# Mutating a minibinder against FliW

The target was flagellar assembly factor FliW from a Myxococcales bacterium.

Target sequence: MGGSRSETKDSEMKIESARFGTIELEATELIYFPAGVIGFPEETAFALIRHGDSPCIGWLQSVKTPEIAFPVVSVHGLGVEYPDVPLETALEMANLGDIGDEIAVMAMLSAQRGQPATVNLMAPIIVNVTTRRAMQMHLEGTRYSTRELFVLPRETTANDPTMAMDKNAPVQASTVAAE

Starting binder sequence: RNLEILAVRFQADGTFILVYRRNGVVYIESDLDDANVDELFSPEEAEEVKAARDAVKKYLEDQLQ

Modelled complex:
């Protein structure tokens, strides 16, 4: 005589993106930045729009401001480490999680037409995966660059461009391509 | 020859974003249409880019059926 009983509550929400149109998502998919991001202190809630897996690129879309979206890359996919930078401790000291919580680290991308993309490694975005709370910290006085060349090493199994495109075209059911 | 297309993403206005790699280095182009693809790429590469865009468009259309 048992069974856990959990009624699903409808927590779907819609946000507007100037770049991607109307996006349907679960409220549990949001990432909260209580102090905002650098240059945008009042932007405290973002949706991470990802396209599955490789190349680890996504967009942080502001919940409240449709025109604000930042391209980001997972630094793990870049093979970048932050030795001697206590990222978990920084989150704990900012009251955004506990030591031992799982974290994800992203970096903002910058791109200009016809130029290689660059990665800002000096201002990582650190997300507590458990609490969905995040901060952007500034690593002044370190060796990290604001304009690192975006290099993505070739995968040993990435020999089928058609397969890569299929994996890179994940579906939002409410795509906004004009019809 | 060294162009590797990593992602195509449509934007609300009907243009697209292209993420590609050339000799390990990643490029991100936004707001692409046929004209600026033809400006940015050789004819052979532009054909490859447009084919990839069309394949992604077809995949997305098939998912909505």
């Amino acid at each position: 005589m048992g069974g856990s009983r959990s009624e699903t509550k409808d927590s779907e929400m819609k946000i507007e993106s100037a770049r991607f149109g109307t996006i349907e998502l679960e409220a549990t998919e949001l990432i909260y930045f209580p102090a905002g991001v650098i240059g945008f202190p009042e932007e405290t809630a973002f949706a991470l729009i990802r396209h599955g897996d490789s190349p680890c690129i996504g967009w942080l879309q502001s919940v409240k401001t449709p025109e604000i979206a930042f391209p980001v890359v997972s630094v793990h996919g870049l093979g970048v480490e932050y030795p001697d930078v206590p990222l978990e401790t920084a989150l704990e000291m900012a009251n955004l999680g506990d030591i031992g919580d799982e974290i994800a680290v992203m970096a903002m991308l910058s791109a200009q037409r016809g130029q290689p993309a660059t990665v800002n490694l000096m201002a990582p975005i650190i997300v507590n995966v458990t609490t969905r709370r995040a901060m952007q910290m500034h690593l002044e006085g370190t060796r990290y660059s604001t304009r690192e060349l975006f290099v993505l090493p070739r995968e040993t199994t990435a020999n089928d461009p058609t397969m890569a495109m299929d994996k890179n075209a994940p579906v939002q059911a409410s795509t906004v391509a004009a019809e | 020859r060294n162009l590797e297309i990593l992602a195509v993403r449509f934007q609300a206005d009907g243009t697209f974003i292209l993420v590609y790699r050339r000799n390990g280095v990643v490029y991100i182009e936004s707001d692409l249409d046929d004209a600026n693809v033809d400006e940015l790429f050789s004819p052979e590469e532009a054909e490859e880019v447009k084919a990839a865009r069309d394949a992604v468009k077809k995949y997305l259309e098939d998912q909505l059926q």

Every structure and effect described here comes from computer modelling of the interface, not from measurement.

## The first helix and the strands

In the first step, E39G, in the binder's first helix, was expected to weaken the complex greatly. E39 had no steady target contact, yet the variant could not be placed on FliW with confidence. The contacts do not explain this, though glycine's flexibility may have destabilized the helix.

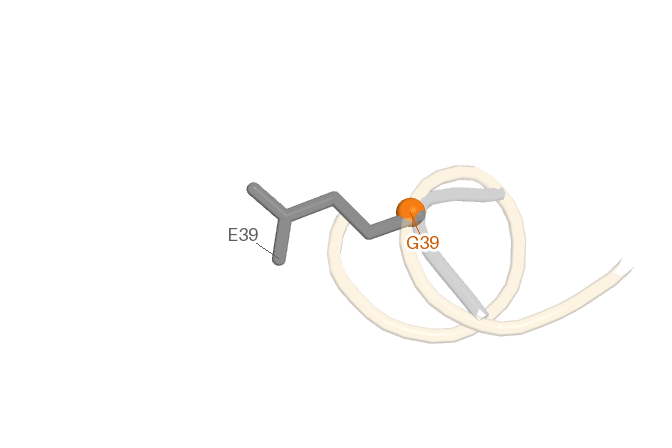
E39G, with no target residue near enough to draw; close-ups show old side chains in gray, new ones in orange and target residues in blue. Only one of the repeated predictions is pictured each time, with dashes for its possible hydrogen bonds; a bond that most other predictions lack is treated as absent in the text.

L6N/I28L was predicted to be strongly affinity-reducing, and no reliable pose emerged. L6, on the binder's first strand, had rested against target P55, and I28, on the third, against target L109, A111 and A117. A polar asparagine or a differently branched leucine might fit these nonpolar surfaces poorly, but the two were not separated.

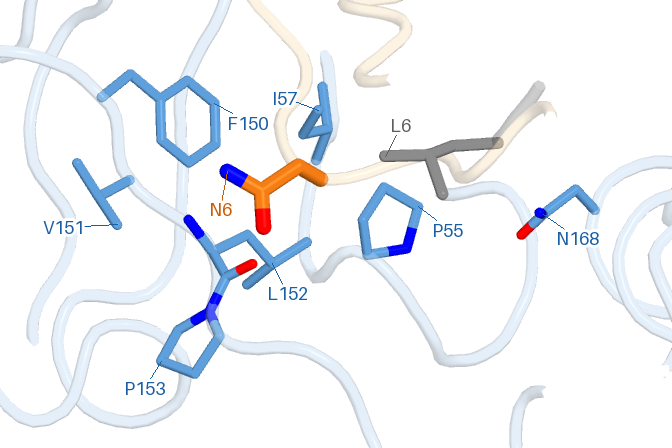
L6N near target P55, I57 and L152.

The V25F variant was modelled to engage FliW far less strongly than the running best, still the starting design. Valine on the third strand had lain against target P116 and L149. With phenylalanine the pose became uncertain, suggesting too little room for a ring.

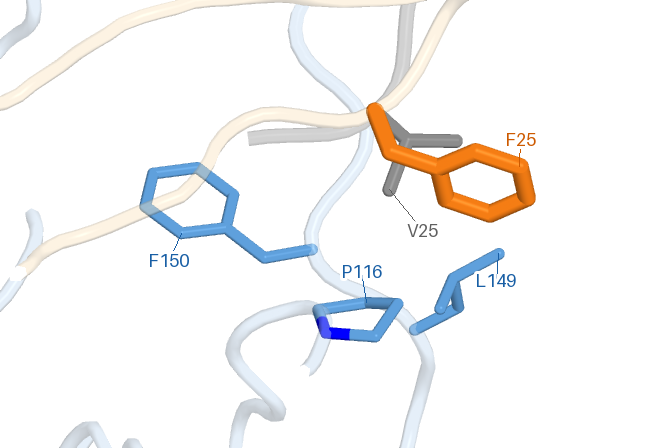
V25F with target P116, L149 and F150.

Swapped into the running best, E4Q/A7I, both on the first strand, severely impaired predicted binding and left no dependable pose. Glutamine removed the charge behind E4's salt bridge to target R154, while isoleucine enlarged a position without steady contacts. Either could have been responsible.

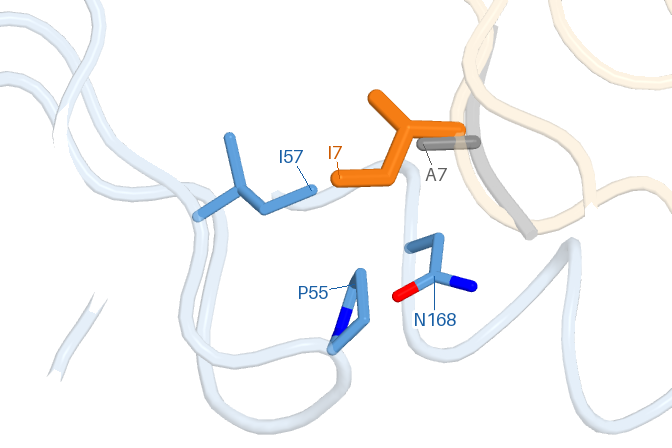
A7I near target P55, I57 and N168.

I28F/Q63F was expected to leave the complex about as strong as before, and was not kept. In a shifted pose, F28 retained target L109 and A111 and traded A117 for W59, apparently an even exchange of nonpolar contacts. Position 63, in the second helix, made no steady contact with either side chain.

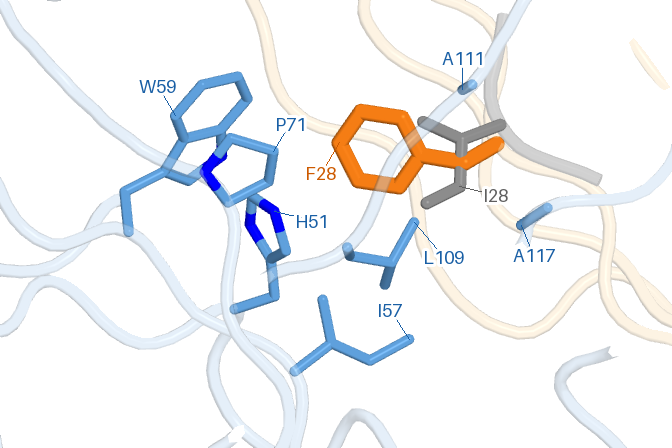
I28F among target W59, L109, A111 and A117.

R21W/L64S came out as strongly affinity-reducing in the prediction, with no trustworthy pose. R21, on the second strand, had hydrogen-bonded to the backbone of target L152 and P153 and leaned on L152 and R154, despite the latter's like charge. Tryptophan may have been too bulky there, or serine may have unsettled the second helix, where L64 had no steady target contact.

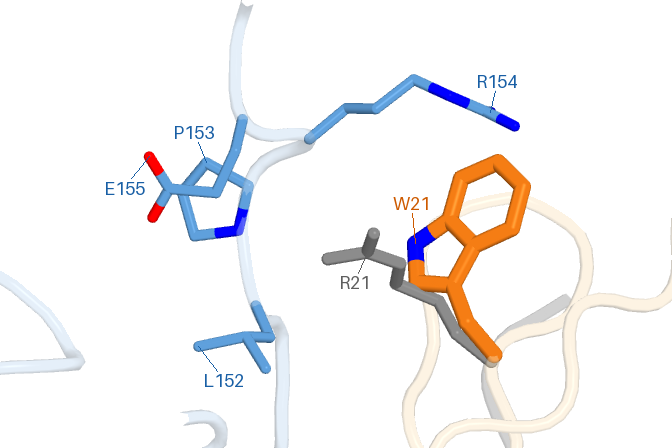
R21W beside target L152, P153 and R154.

The V19I variant was predicted to engage FliW more strongly and became the running best. Valine on the second strand had only grazed target P55 and I57, whereas isoleucine packed against H51 and I57. One extra carbon probably filled a gap while preserving the branching that suits a strand.

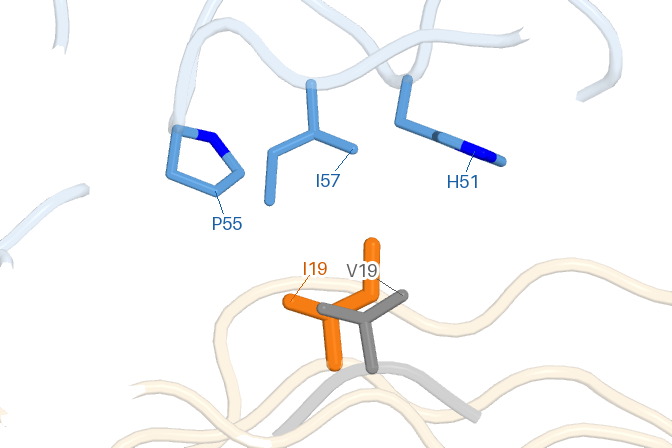
V19I with target H51, P55 and I57.

## Around target R113 and the second helix

Introduced into the new running best, S30F/L40R impaired predicted binding. The backbone of S30, in a loop, had hydrogen-bonded to target R113; F30 instead lay against target R19, W59 and A111. Helix position 40 still touched R113 but now brought a like charge to it, and binder E29 lost its salt bridge to that arginine. These polar losses plausibly outweighed the new packing.

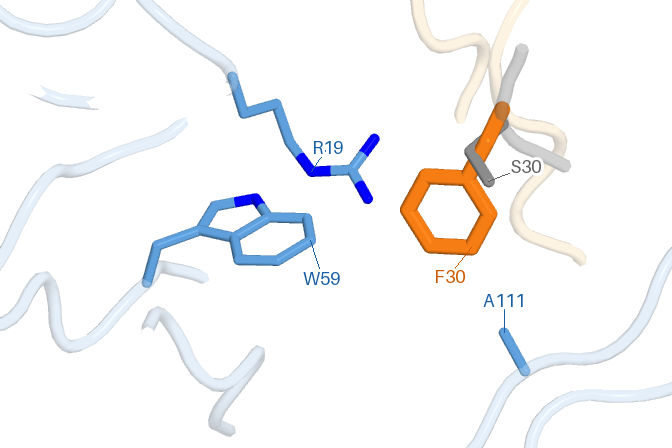
S30F with target R19, W59 and A111.

R21V/V56W was expected to leave the complex essentially unchanged in strength, and was set aside. The pose shifted, and valine only brushed target L152, giving up arginine's hydrogen bond to its backbone. Position 56, in the second helix, gained no steady contact. That hydrogen bond therefore seemed dispensable.

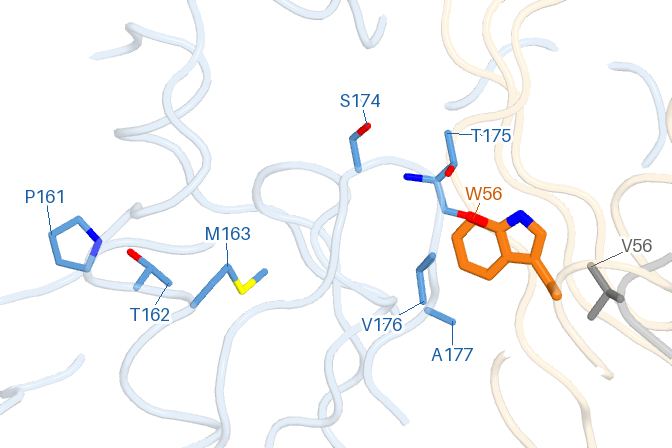
V56W near target P161, M163 and V176.

R9I/N36D was predicted to be affinity-enhancing, and both mutations joined the running best. On the first strand, I9 gave up arginine's hydrogen bond to the backbone of target R50 but kept F20 and H51 and added W59. In the first helix, N36 had scarcely reached target R113, while D36 formed a salt bridge with it. Nonpolar packing on aromatic rings and charge pairing could both have helped, and the pose also moved, so neither earned sole credit.

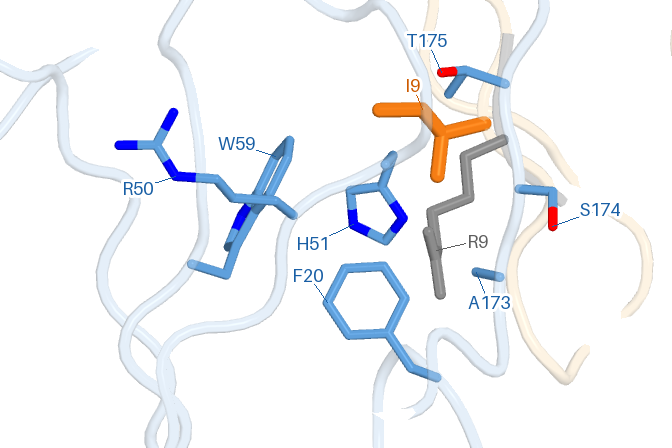
R9I with target F20, R50, H51 and W59.

The L60F variant was modelled to engage FliW about as strongly as the running best, which was retained. Leucine in the second helix had no steady contact, whereas phenylalanine reached target V171 and Q172. That added packing evidently counted for little.

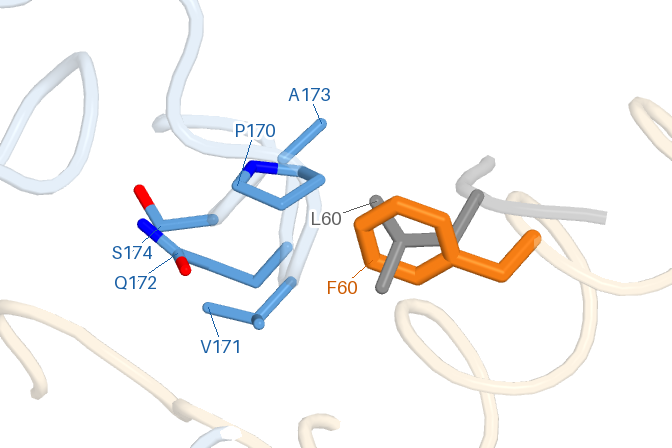
L60F beside target V171 and Q172.

Placed in the running best, L40F/Y59F reduced predicted binding. F40 lay against target R113 as leucine had, position 59 in the second helix remained without steady contacts, and binder I28 picked up target A111. The contacts offer no clear reason for the decline.

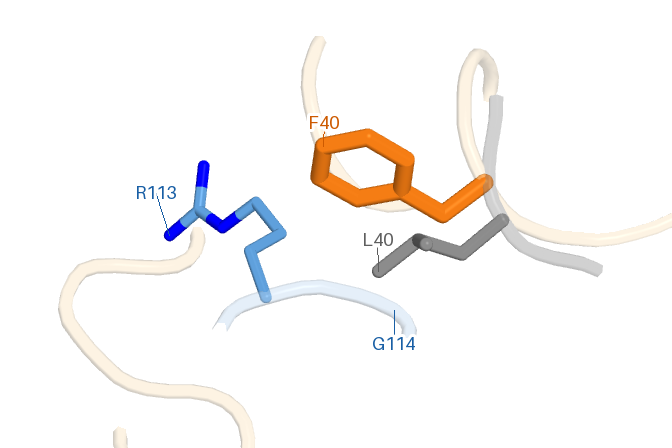
L40F with target R113 and G114.

## The strand edges and neighbouring residues

R21E/S30Q was expected to make little difference to the strength of the complex, and was not adopted. E21 rested on target L152, losing the backbone hydrogen bond but removing the like charge near target R154. Q30 kept the backbone bond to target R113 and added a hydrogen bond to target R19. Binder L6, I17 and I28 gained packing, while E4 lost its salt bridge, so gains and losses may have cancelled.

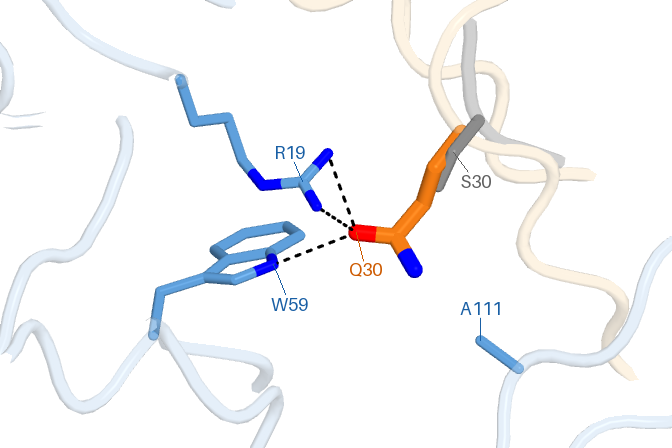
S30Q with target R19, W59 and A111.

R1S/V25A was affinity-enhancing in the model and was carried forward. Position 1 had no steady contact before or after. A25 kept target P116 but let go of L149, and binder V26 lost its backbone hydrogen bond to target F150. Fewer contacts do not explain a gain. A preference for small residues at 25 would fit the V25F result, but R1S may also have contributed.

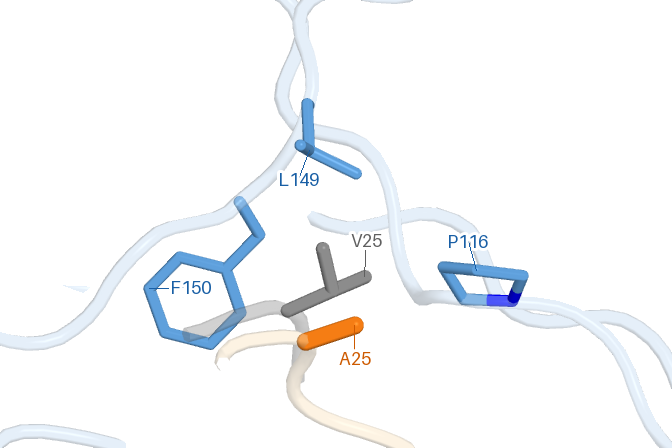
V25A with target P116, L149 and F150.

The L60E variant was predicted to engage FliW about as strongly as the running best and did not replace it. Neither side chain made a steady contact, although the pose shifted and binder R21 came to rest on target R154. Together with L60F, this suggested a tolerant position.

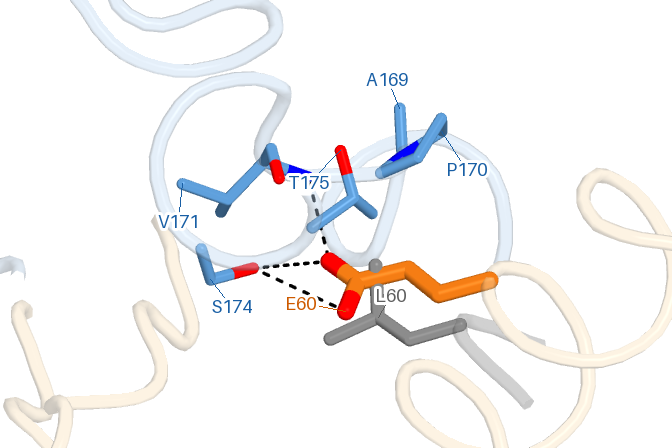
L60E near target P170, V171 and S174.

Swapped into the running best, R21N/Y27D sharply impaired predicted binding, leaving the pose unresolved. R21 had hydrogen-bonded to the backbone of target L152, and Y27, on the third strand, had covered target G114, Q115 and P116. Since position 21 had accepted valine and glutamate, replacing that broad ring with a small charged group was the likelier cause, though it was not tested alone.

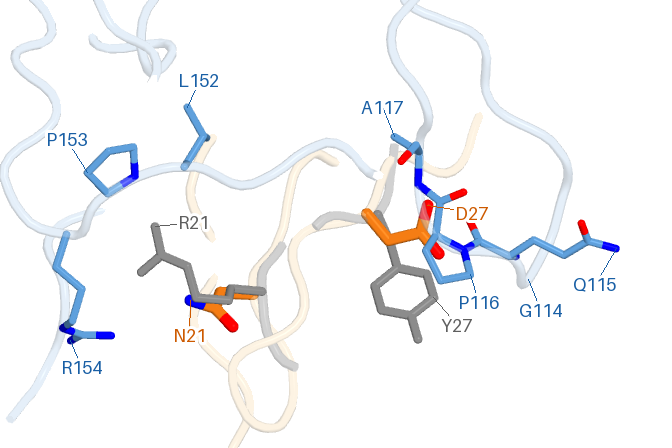
Y27D and R21N with target G114, Q115, P116, L152 and R154.

I5Q/L32W was expected to weaken the complex greatly, and gave no convincing pose. I5, on the first strand, had only skimmed target T175 and V176, and L32, in a loop, had been just as marginal against target R113. Such light contacts do not account for the loss; the binder's own packing may have suffered.

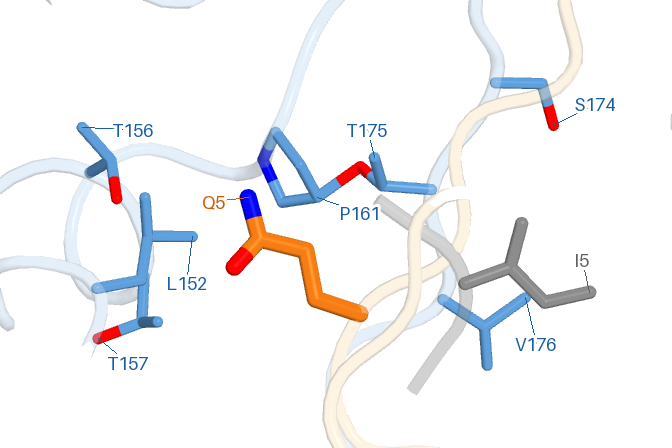
I5Q near target L152, T175 and V176.

A7I alone was predicted to be affinity-neutral and was not kept. Alanine had hardly met target T175, while isoleucine packed against target S54 in a shifted pose. This cast suspicion on E4Q in the earlier pair, although the background had changed since then.

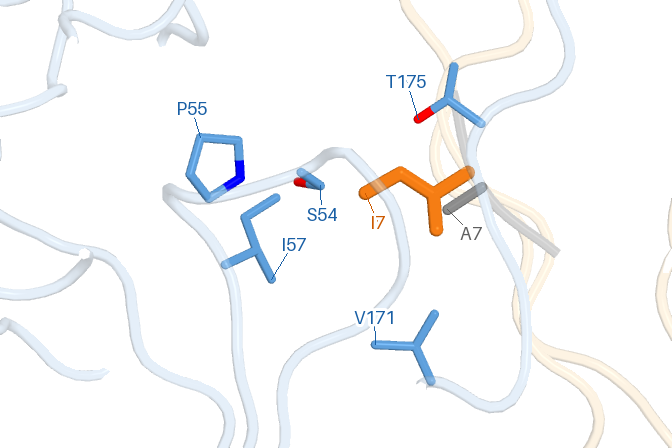
A7I with target S54, P55 and T175.

## What FliW wants from a binder

The best design combined R1S, R9I, V19I, V25A and N36D. It had a confidently modelled interface and was predicted to bind far better than the start.

Final binder sequence: SNLEILAVIFQADGTFILIYRRNGAVYIESDLDDADVDELFSPEEAEEVKAARDAVKKYLEDQLQ

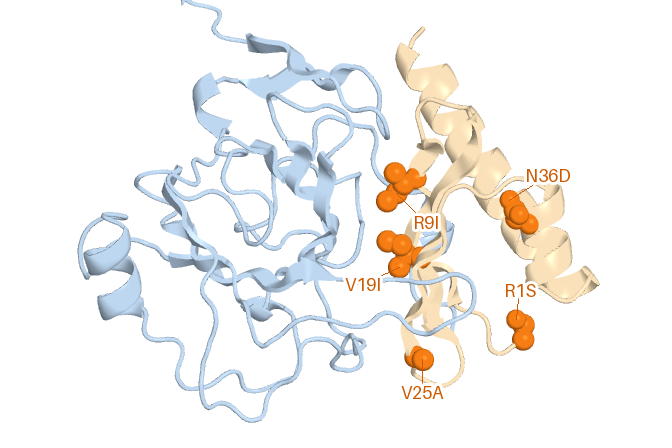
The final complex, with the target in pale blue, the binder in pale orange and side chains that differ from the start as orange spheres.

The predictions favored branched nonpolar side chains at binder positions 9, 17 and 19, facing target F20, H51, I57 and W59. Only V19I improved the design as a lone mutation. On the third strand they favored a small residue at 25 against target P116, with Y27 spread over G114 to P116 and nonpolar V26 and I28 alongside. Backbone hydrogen bonds joined binder V26 to target A117 and binder A12 to target R19, which Q11 also hydrogen-bonded.

Around target R113, the favored arrangement was acidic E29 and D36, a backbone hydrogen bond from S30, and leucine at 40. Binder E4 paired with target R154, though that bridge was lost in one variant without an overall cost. Positions 21 and 60 accepted quite different side chains, and mutations in the second helix brought no gain.

The predictions argued against a bulky ring at 25 and glycine at 39. Less firmly, because these came in pairs, they disfavored arginine or phenylalanine at 40, aspartate at 27, and polar replacements for I5 and L6.